User: The target is a bacterial DUF3303 domain-containing protein.

Target sequence: MKHMIEWAFSSDTYERGMKQFLETGGPDPEGVKTIGRWHAPGSKYGFHLVEADPVDVTKLTAQWASLVDVTITPVIDDEEAKKGLSATF

Starting nanobody, numbered sequentially along the chain: QVQLQESGGGLVQPGGSLRLSCAASGRTESIVIDSWFRQAPGKEREFVAVADFKSGKIFYADSVQGRFTVSRDDAKNTVYLQMNSLKPEDTAVYYCAILYRRSDGTYRFYWGQGTQVTVSS

Backbone model:
């Protein structure tokens, strides 16, 4: 299952968060496959698309829990959407 | 909404044990993930355990692996953290947290107020 993670630093956490990103590269823990990661210019917020179960998404976001606020949205691609919609309509 | 209340913290000697509780009330059917975090003075909040009790997938931080165990009592909507072989470095405020499914289908973290655990002679 794919999840879109919207992440944001606060003014209090931005510098520490950027240092952690530069030092670690934001690696994927076991069970998480990054499909893409995007930063708004300046990296105060952004978007991170992953393939993972919710527990593995939580393992990923837990590494950042004191630094970022996150909203996680389950998402599907066009083919997945088409298949689900064809079963309904 | 869901409300979380931690309890069971206190003072304990090194090598001792404590059991923390996190009681959930409200729309508890929307809880997706149960978890425990802690924050020591002057440090960042760090994860302790993350649990999906429906799938049975449970992860622990390396520093607590083998000493701490998370479990759930469905009838009471309560999650427990059993902490054994406690060390002074386990001293922190402990928070339960949930990944909660909102009505729009997004997930957000919700946090309890915290309970103090102090490990010292």
């Amino acid at each position: 299952m794919k999840h879109m993670i919207e992440w944001a630093f606060s003014s209090d956490t931005y510098e520490r968060g950027m240092k952690q990103f530069l030092e670690t590269g934001g690696p994927d823990p076991e069970g998480v496959k990054t499909i893409g990661r995007w930063h708004a210019p300046g990296s105060k917020y952004g978007f991170h698309l992953v393939e993972a179960d919710p527990v593995d998404v939580t393992k990923l976001t837990a590494q950042w829990a004191s630094l970022v606020d996150v909203t996680i949205t389950p998402v599907i691609d066009d083919e997945e959407a088409k298949k689900g919609l064809s079963a309904t309509f | 909404q869901v409300q979380l209340q931690e309890s069971g913290g206190g003072l304990v000697q090194p090598g001792g044990s404590l059991r923390l509780s996190c009681a959930a009330s409200g729309r508890t059917e929307s809880i997706v993930i149960d978890s425990w975090f802690r924050q020591a003075p002057g440090k960042e909040r760090e994860f302790v355990a993350v649990a999906d009790f429906k799938s049975g997938k449970i992860f622990y931080a390396d520093s607590v692996q083998g000493r701490f165990t998370v479990s759930r009592d469905d009838a009471k909507n309560t999650v427990y953290l059993q902490m054994n072989s406690l060390k002074p470095e386990d001293t922190a405020v402990y928070y339960c947290a949930i990944l909660y499914r909102r009505s729009d289908g997004t997930y957000r973290f919700y946090w309890g107020q915290g309970t103090q655990v102090t490990v010292s002679s």

Reply: All structures and binding changes here are computed predictions, not laboratory measurements.

User: The first design changes the nanobody's isoleucine 33 to valine and arginine 102 to asparagine. Ile33, in CDR1, touches target Pro54, Val55 and Thr58; Arg102, in CDR3, has no lasting contact. What happens?

Reply: The pair is predicted to be tolerated, without gain, so the starting design remains the parent. Val33 loses target Thr58, and Asn102 stays unengaged. Other contacts lapse, including a salt bridge to target Asp69, at no apparent cost.

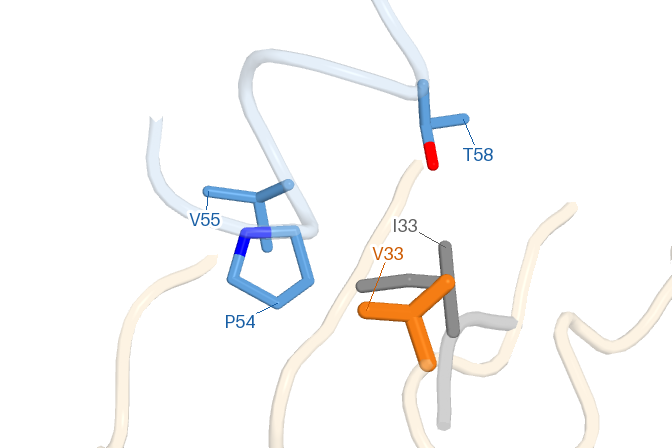
Isoleucine 33 to valine, with the old side chain gray, the new one orange, and target Pro54, Val55 and Thr58 blue. Dashes in these pictures mark polar contacts in a single prediction; a bond that most other predictions lack is treated as absent in the text.

User: What about glycine 105 to serine with tyrosine 107 to tryptophan, in CDR3? Gly105 grazes target Pro74; Tyr107 rests against Pro74 and Ile72, with a backbone hydrogen bond to the latter.

Reply: This comes out behind in the prediction. Trp107 keeps those contacts and adds target His3 and Pro54, while Ser105 still only grazes. Binder Thr106 loses target Thr73, but the contacts don't clearly explain the decline.

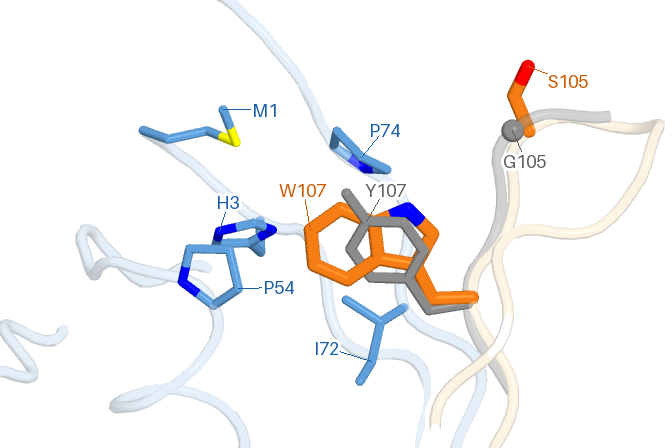
Tyrosine 107 to tryptophan and glycine 105 to serine, with target His3, Pro54, Ile72 and Pro74.

User: And isoleucine 33 to leucine with tyrosine 107 to threonine? The old residues meet the target around Pro54 and Ile72, respectively.

Reply: They are predicted to impair binding severely, leaving no reliable binding arrangement. Leucine's different branching or threonine's short reach could be responsible.

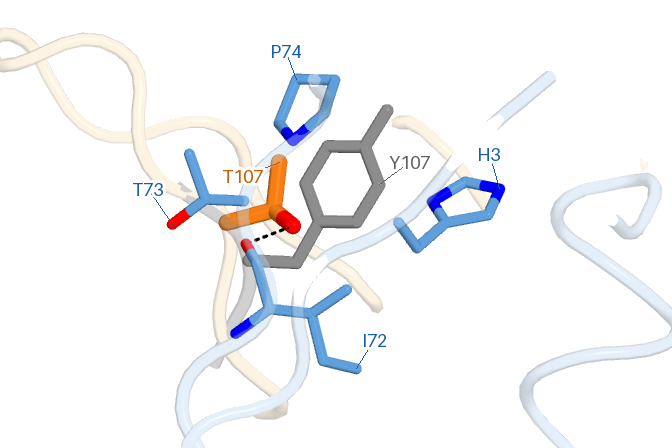
Tyrosine 107 to threonine, beside target Ile72, Thr73 and Pro74.

User: How about valine 50 to leucine and arginine 108 to leucine? Val50, in CDR2, touches target Thr58. Arg108, in CDR3, forms a salt bridge with target Asp69 and a hydrogen bond with Thr71.

Reply: The design is far inferior by the score, and its placement is uncertain. Leu108 cannot make either polar bond, and Leu50 may crowd the target helix.

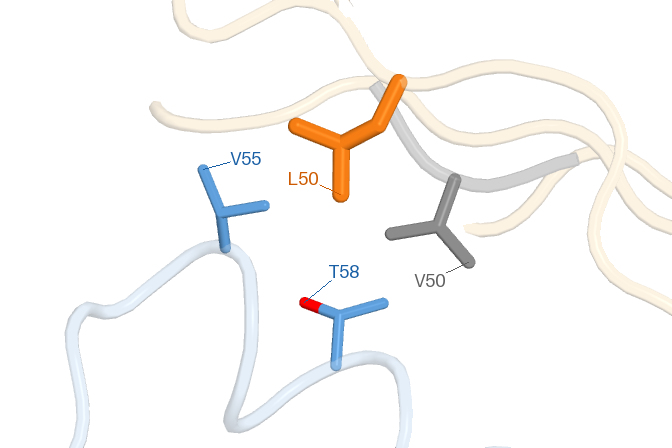
Valine 50 to leucine, near target Val55 and Thr58.

User: What does isoleucine 33 to alanine do alone, where Ile33 meets target Pro54, Val55 and Thr58?

Reply: It is predicted to diminish binding. Ala33 merely brushes Thr58. Binder Leu99 and Phe109 gain contacts with target Ile72 and Thr61, respectively, but these apparently cannot replace the lost hydrophobic packing.

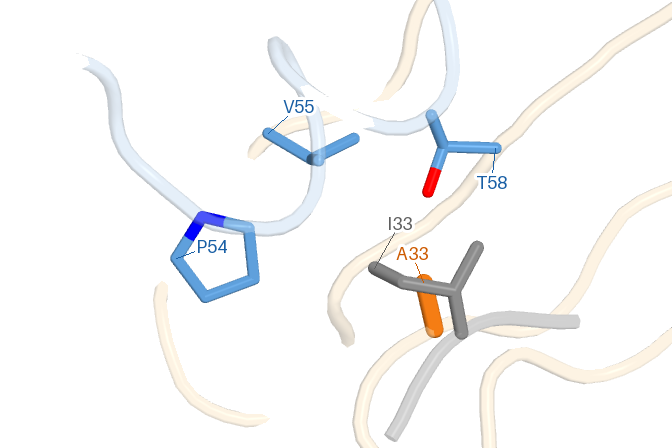
Isoleucine 33 to alanine, with target Pro54, Val55 and Thr58.

User: At that same patch, what about isoleucine 33 to serine, plus leucine 99 to methionine? Leu99, in CDR3, skims target Pro54, Thr58 and Ile72.

Reply: The prediction puts this behind the parent. Ser33 hydrogen-bonds to target Thr58, and Met99 lies against Thr58 and Ile72. Like alanine, serine gives up Pro54 and Val55, which may outweigh those gains.

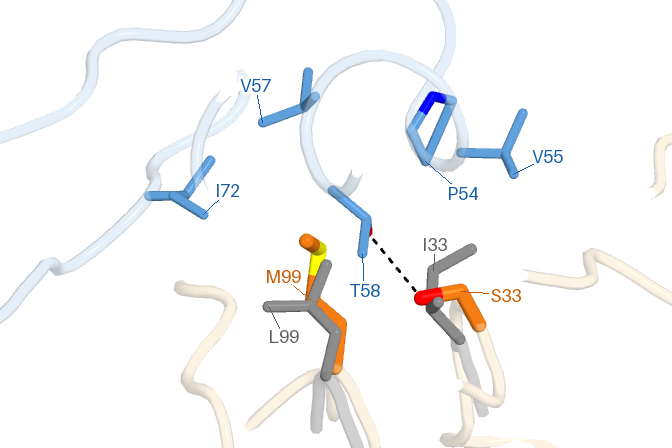
Isoleucine 33 to serine and leucine 99 to methionine, with target Pro54, Val55, Thr58 and Ile72.

User: And isoleucine 33 to phenylalanine with leucine 99 to glutamate, replacing the same residues facing target Pro54 and Thr58?

Reply: That is predicted to be very damaging, and no dependable complex emerges. The ring may be too bulky, or glutamate may bury a charge against a largely nonpolar surface.

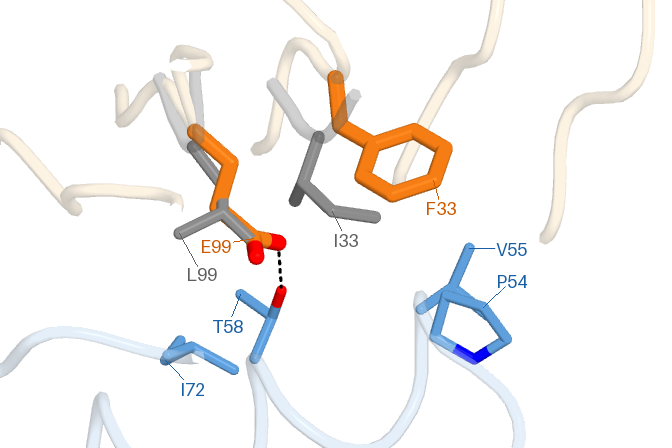
Isoleucine 33 to phenylalanine and leucine 99 to glutamate, with target Pro54, Val55, Thr58 and Ile72.

User: What about arginine 108 to tryptophan alone? Arg108 bonds with target Asp69 and Thr71.

Reply: Predicted binding is sharply impaired, with no trustworthy placement. This polar stretch of target strand probably needs a flexible, positive partner, and tryptophan is rigid and neutral.

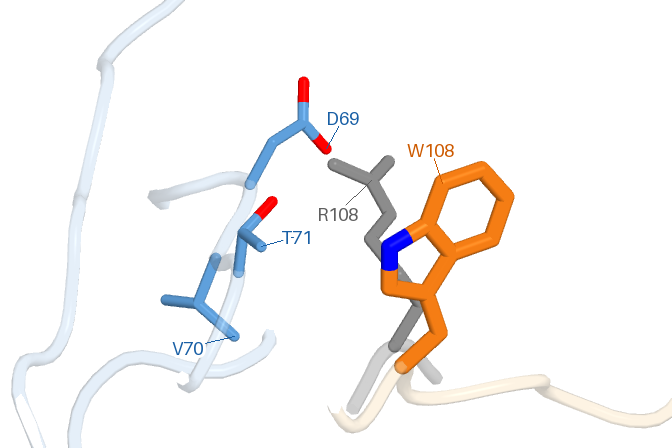
Arginine 108 to tryptophan, beside target Asp69, Val70 and Thr71.

User: How do isoleucine 33 to threonine and phenylalanine 109 to tyrosine fare? Ile33 touches target Pro54, Val55 and Thr58; Phe109, in CDR3, touches Thr58 and Val70.

Reply: They come out ahead in the prediction, and this design becomes the parent. Thr33 keeps Pro54 and Val55 and hydrogen-bonds to Thr58. Tyr109 keeps Val70 and hydrogen-bonds to target Thr58 and Thr61. Adding hydroxyls while preserving packing plausibly suits these threonines, though neither mutation can be credited alone.

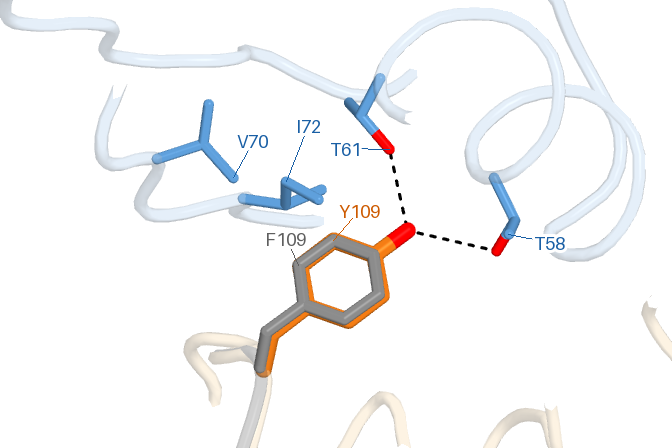
Phenylalanine 109 to tyrosine, with target Thr58, Thr61, Val70 and Ile72.

User: What about valine 32 to phenylalanine with valine 50 to glutamine? Val32, in CDR1, touches target Pro54; Val50 now touches Val55 and Thr58.

Reply: This falls far behind in the prediction. Phe32 retains Pro54 and Gln50 hydrogen-bonds to Thr58, but binder Thr33 loses target Pro54 and Val55. The larger side chains may disturb the fit against the helix.

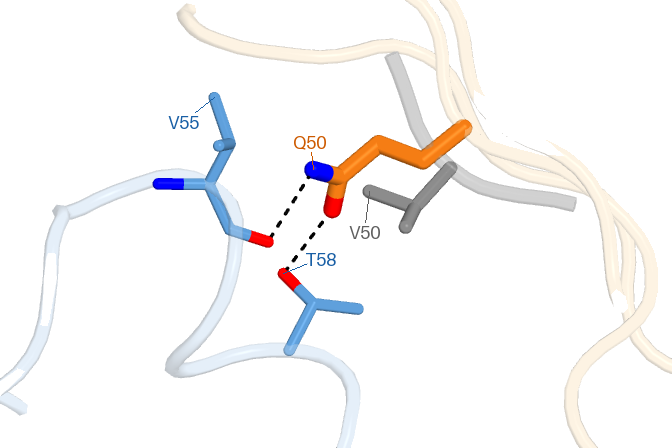
Valine 50 to glutamine, near target Val55 and Thr58.

User: And leucine 99 to phenylalanine with arginine 108 to lysine? Leu99 now meets target Ile72, while Arg108 engages Asp69 and Thr71.

Reply: The pair is inferior by the score. Phe99 touches target Pro54 and Ile72; Lys108 keeps arginine's partners and adds a hydrogen bond to the Val70 backbone. Binder Tyr107 loses a contact with target His3, but no clear cause stands out.

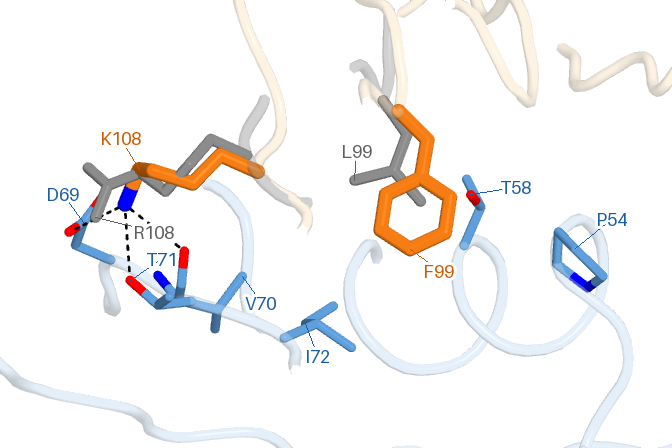
Arginine 108 to lysine and leucine 99 to phenylalanine, with target Pro54, Asp69, Val70, Thr71 and Ile72.

User: What follows from serine 35 to glutamine and tyrosine 109 to serine? Ser35, in CDR1, grazes target Thr58; Tyr109 contacts Thr58, Thr61 and Val70.

Reply: They are predicted to be tolerated, and the parent stays. Ser109 makes no persistent contact, while Gln35 settles against Thr58, possibly compensating for the missing tyrosine.

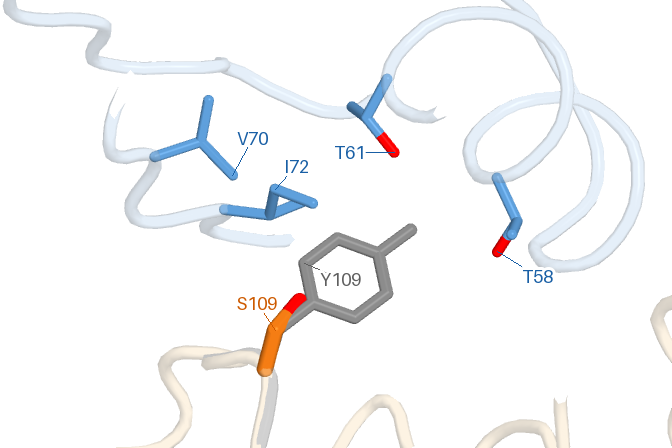
Tyrosine 109 to serine, with target Thr58, Thr61, Val70 and Ile72.

User: How about valine 50 to proline, where Val50 meets target Val55 and Thr58?

Reply: It comes out level in the prediction and is not carried forward. Pro50 keeps both contacts, probably because it too is compact and nonpolar.

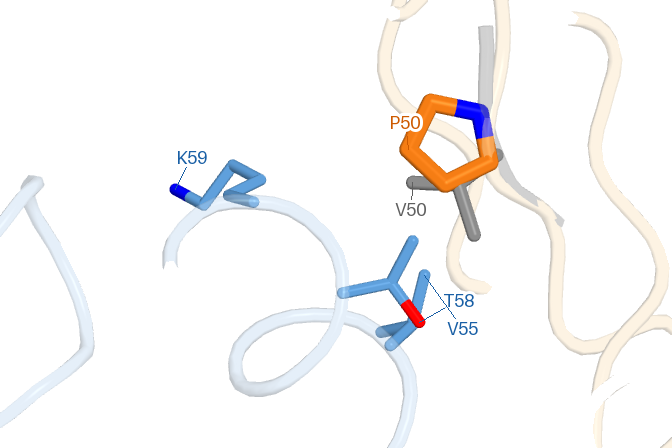
Valine 50 to proline, near target Val55, Thr58 and Lys59.

User: And threonine 33 to glutamate with valine 50 to tyrosine? Both old residues contact target Val55 and Thr58, and Thr33 also touches Pro54.

Reply: These are predicted to diminish binding greatly, leaving the interface unresolved. Charge at 33 or bulk at 50 may be incompatible with sitting so close to the helix.

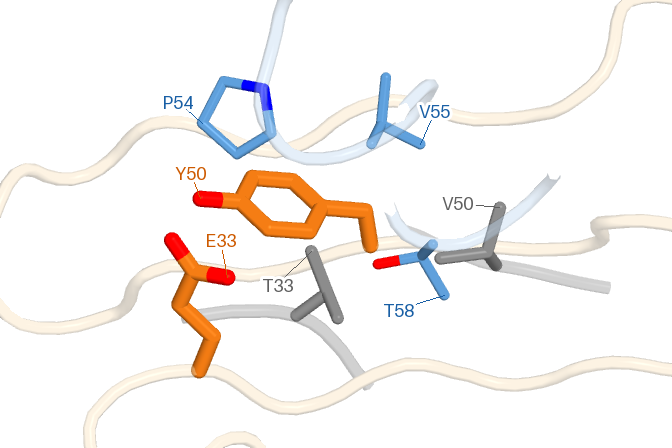
Threonine 33 to glutamate and valine 50 to tyrosine, with target Pro54, Val55 and Thr58.

User: What about valine 50 to glutamate and alanine 51 to valine, in CDR2? Val50 lies against target Val55 and Thr58, while Ala51 only skims Val55.

Reply: By the score, this is far inferior, and the nanobody has no convincing placement. Burying glutamate's charge is a plausible cause, although Val51 could contribute.

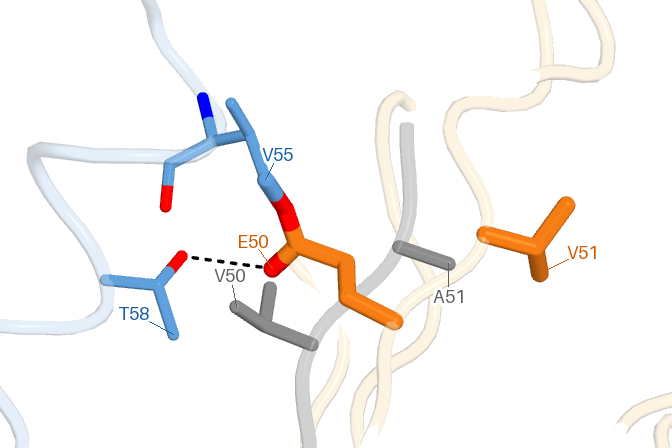
Valine 50 to glutamate and alanine 51 to valine, beside target Val55 and Thr58.

User: How do lysine 57 to tryptophan and tyrosine 109 to leucine fare? Lys57, in CDR2, forms a salt bridge with target Asp53 and touches Val55. Tyr109 hydrogen-bonds to target Thr58 and Thr61.

Reply: They are predicted to be highly damaging. Trp57 retains only Val55, and Leu109 only packing with Thr61. Losing the salt bridge and hydrogen bonds together probably costs too much.

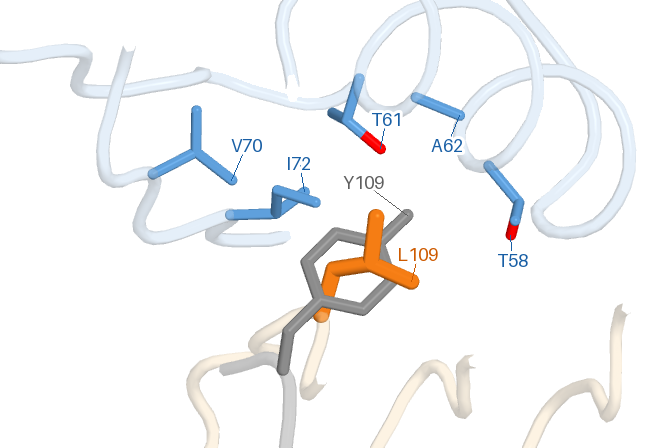
Tyrosine 109 to leucine, with target Thr58, Thr61, Val70 and Ile72.

User: And lysine 57 to arginine alone, at that contact with target Asp53 and Val55?

Reply: It is predicted to boost binding and joins the parent. Arg57 keeps Val55 and forms salt bridges with both target Asp53 and Asp56. Its broad charged group seems to span the two acids well enough to offset the nearby positive charge of target Lys59.

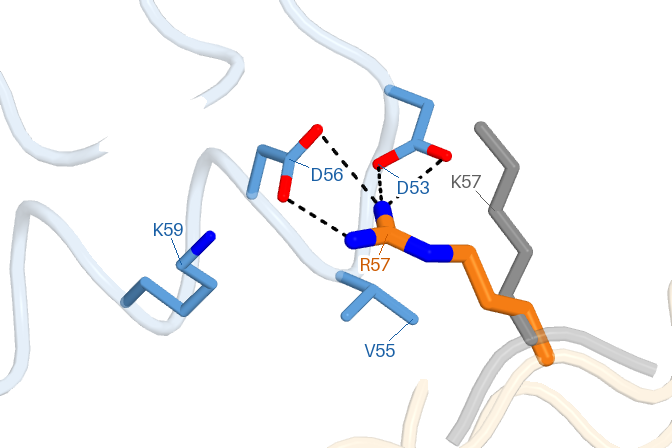
Lysine 57 to arginine, with target Asp53, Val55, Asp56 and Lys59.

User: What about threonine 33 to valine with tyrosine 107 to glutamine? Thr33 now touches target Pro54 and hydrogen-bonds to Thr58; Tyr107 contacts target Ile72 and Pro74.

Reply: The pair is superior by the score and is kept. Val33 holds Pro54 without the hydrogen bond. Gln107 preserves tyrosine's packing and backbone bond, while binder Tyr109 gains packing against target Thr58 and Ile72. That closer fit may explain the gain, but either mutation could be behind it.

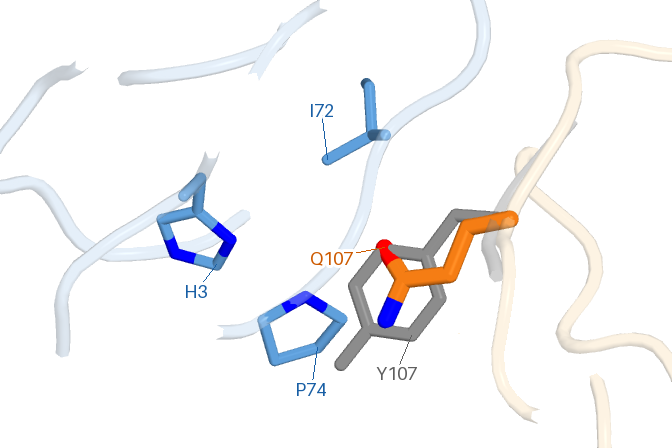
Tyrosine 107 to glutamine, beside target His3, Ile72 and Pro74.

User: Which design is best overall?

Reply: That one, which comes out far ahead of the start in the prediction. It carries isoleucine 33 to valine, lysine 57 to arginine, tyrosine 107 to glutamine and phenylalanine 109 to tyrosine.

Final sequence: QVQLQESGGGLVQPGGSLRLSCAASGRTESIVVDSWFRQAPGKEREFVAVADFKSGRIFYADSVQGRFTVSRDDAKNTVYLQMNSLKPEDTAVYYCAILYRRSDGTQRYYWGQGTQVTVSS

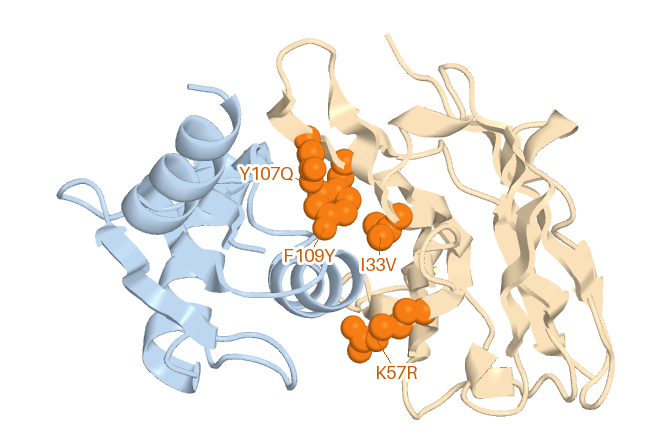
The final complex, with the target pale blue, the binder pale orange and side chains that differ from the start as orange spheres.

User: What does this target want from a binder?

Reply: Against the target helix at Pro54, Val55 and Thr58, the predictions favor compact binder residues: valine, threonine or isoleucine at 33, all branched next to the backbone, and valine or proline at 50. They prefer arginine at 57, facing target Asp53 and Asp56.

Along the target strand, they favor binder Arg108 opposite Asp69 and Thr71. Binder position 107 pairs its backbone with target Ile72 and need not be aromatic, since glutamine serves. Binder Tyr109 links helix and strand, though serine is tolerated there alongside Gln35. In the framework, Phe37, Phe47 and Trp111 cover target Ala62 and Ala65, and Glu44 pairs with target Arg16, but these positions are untested.

The predictions argue against alanine at 33 and tryptophan at 108. Less certainly, because the evidence comes from paired mutations, they also discourage bulky or acidic residues at 33 and 50, and removing the positive charge at 57.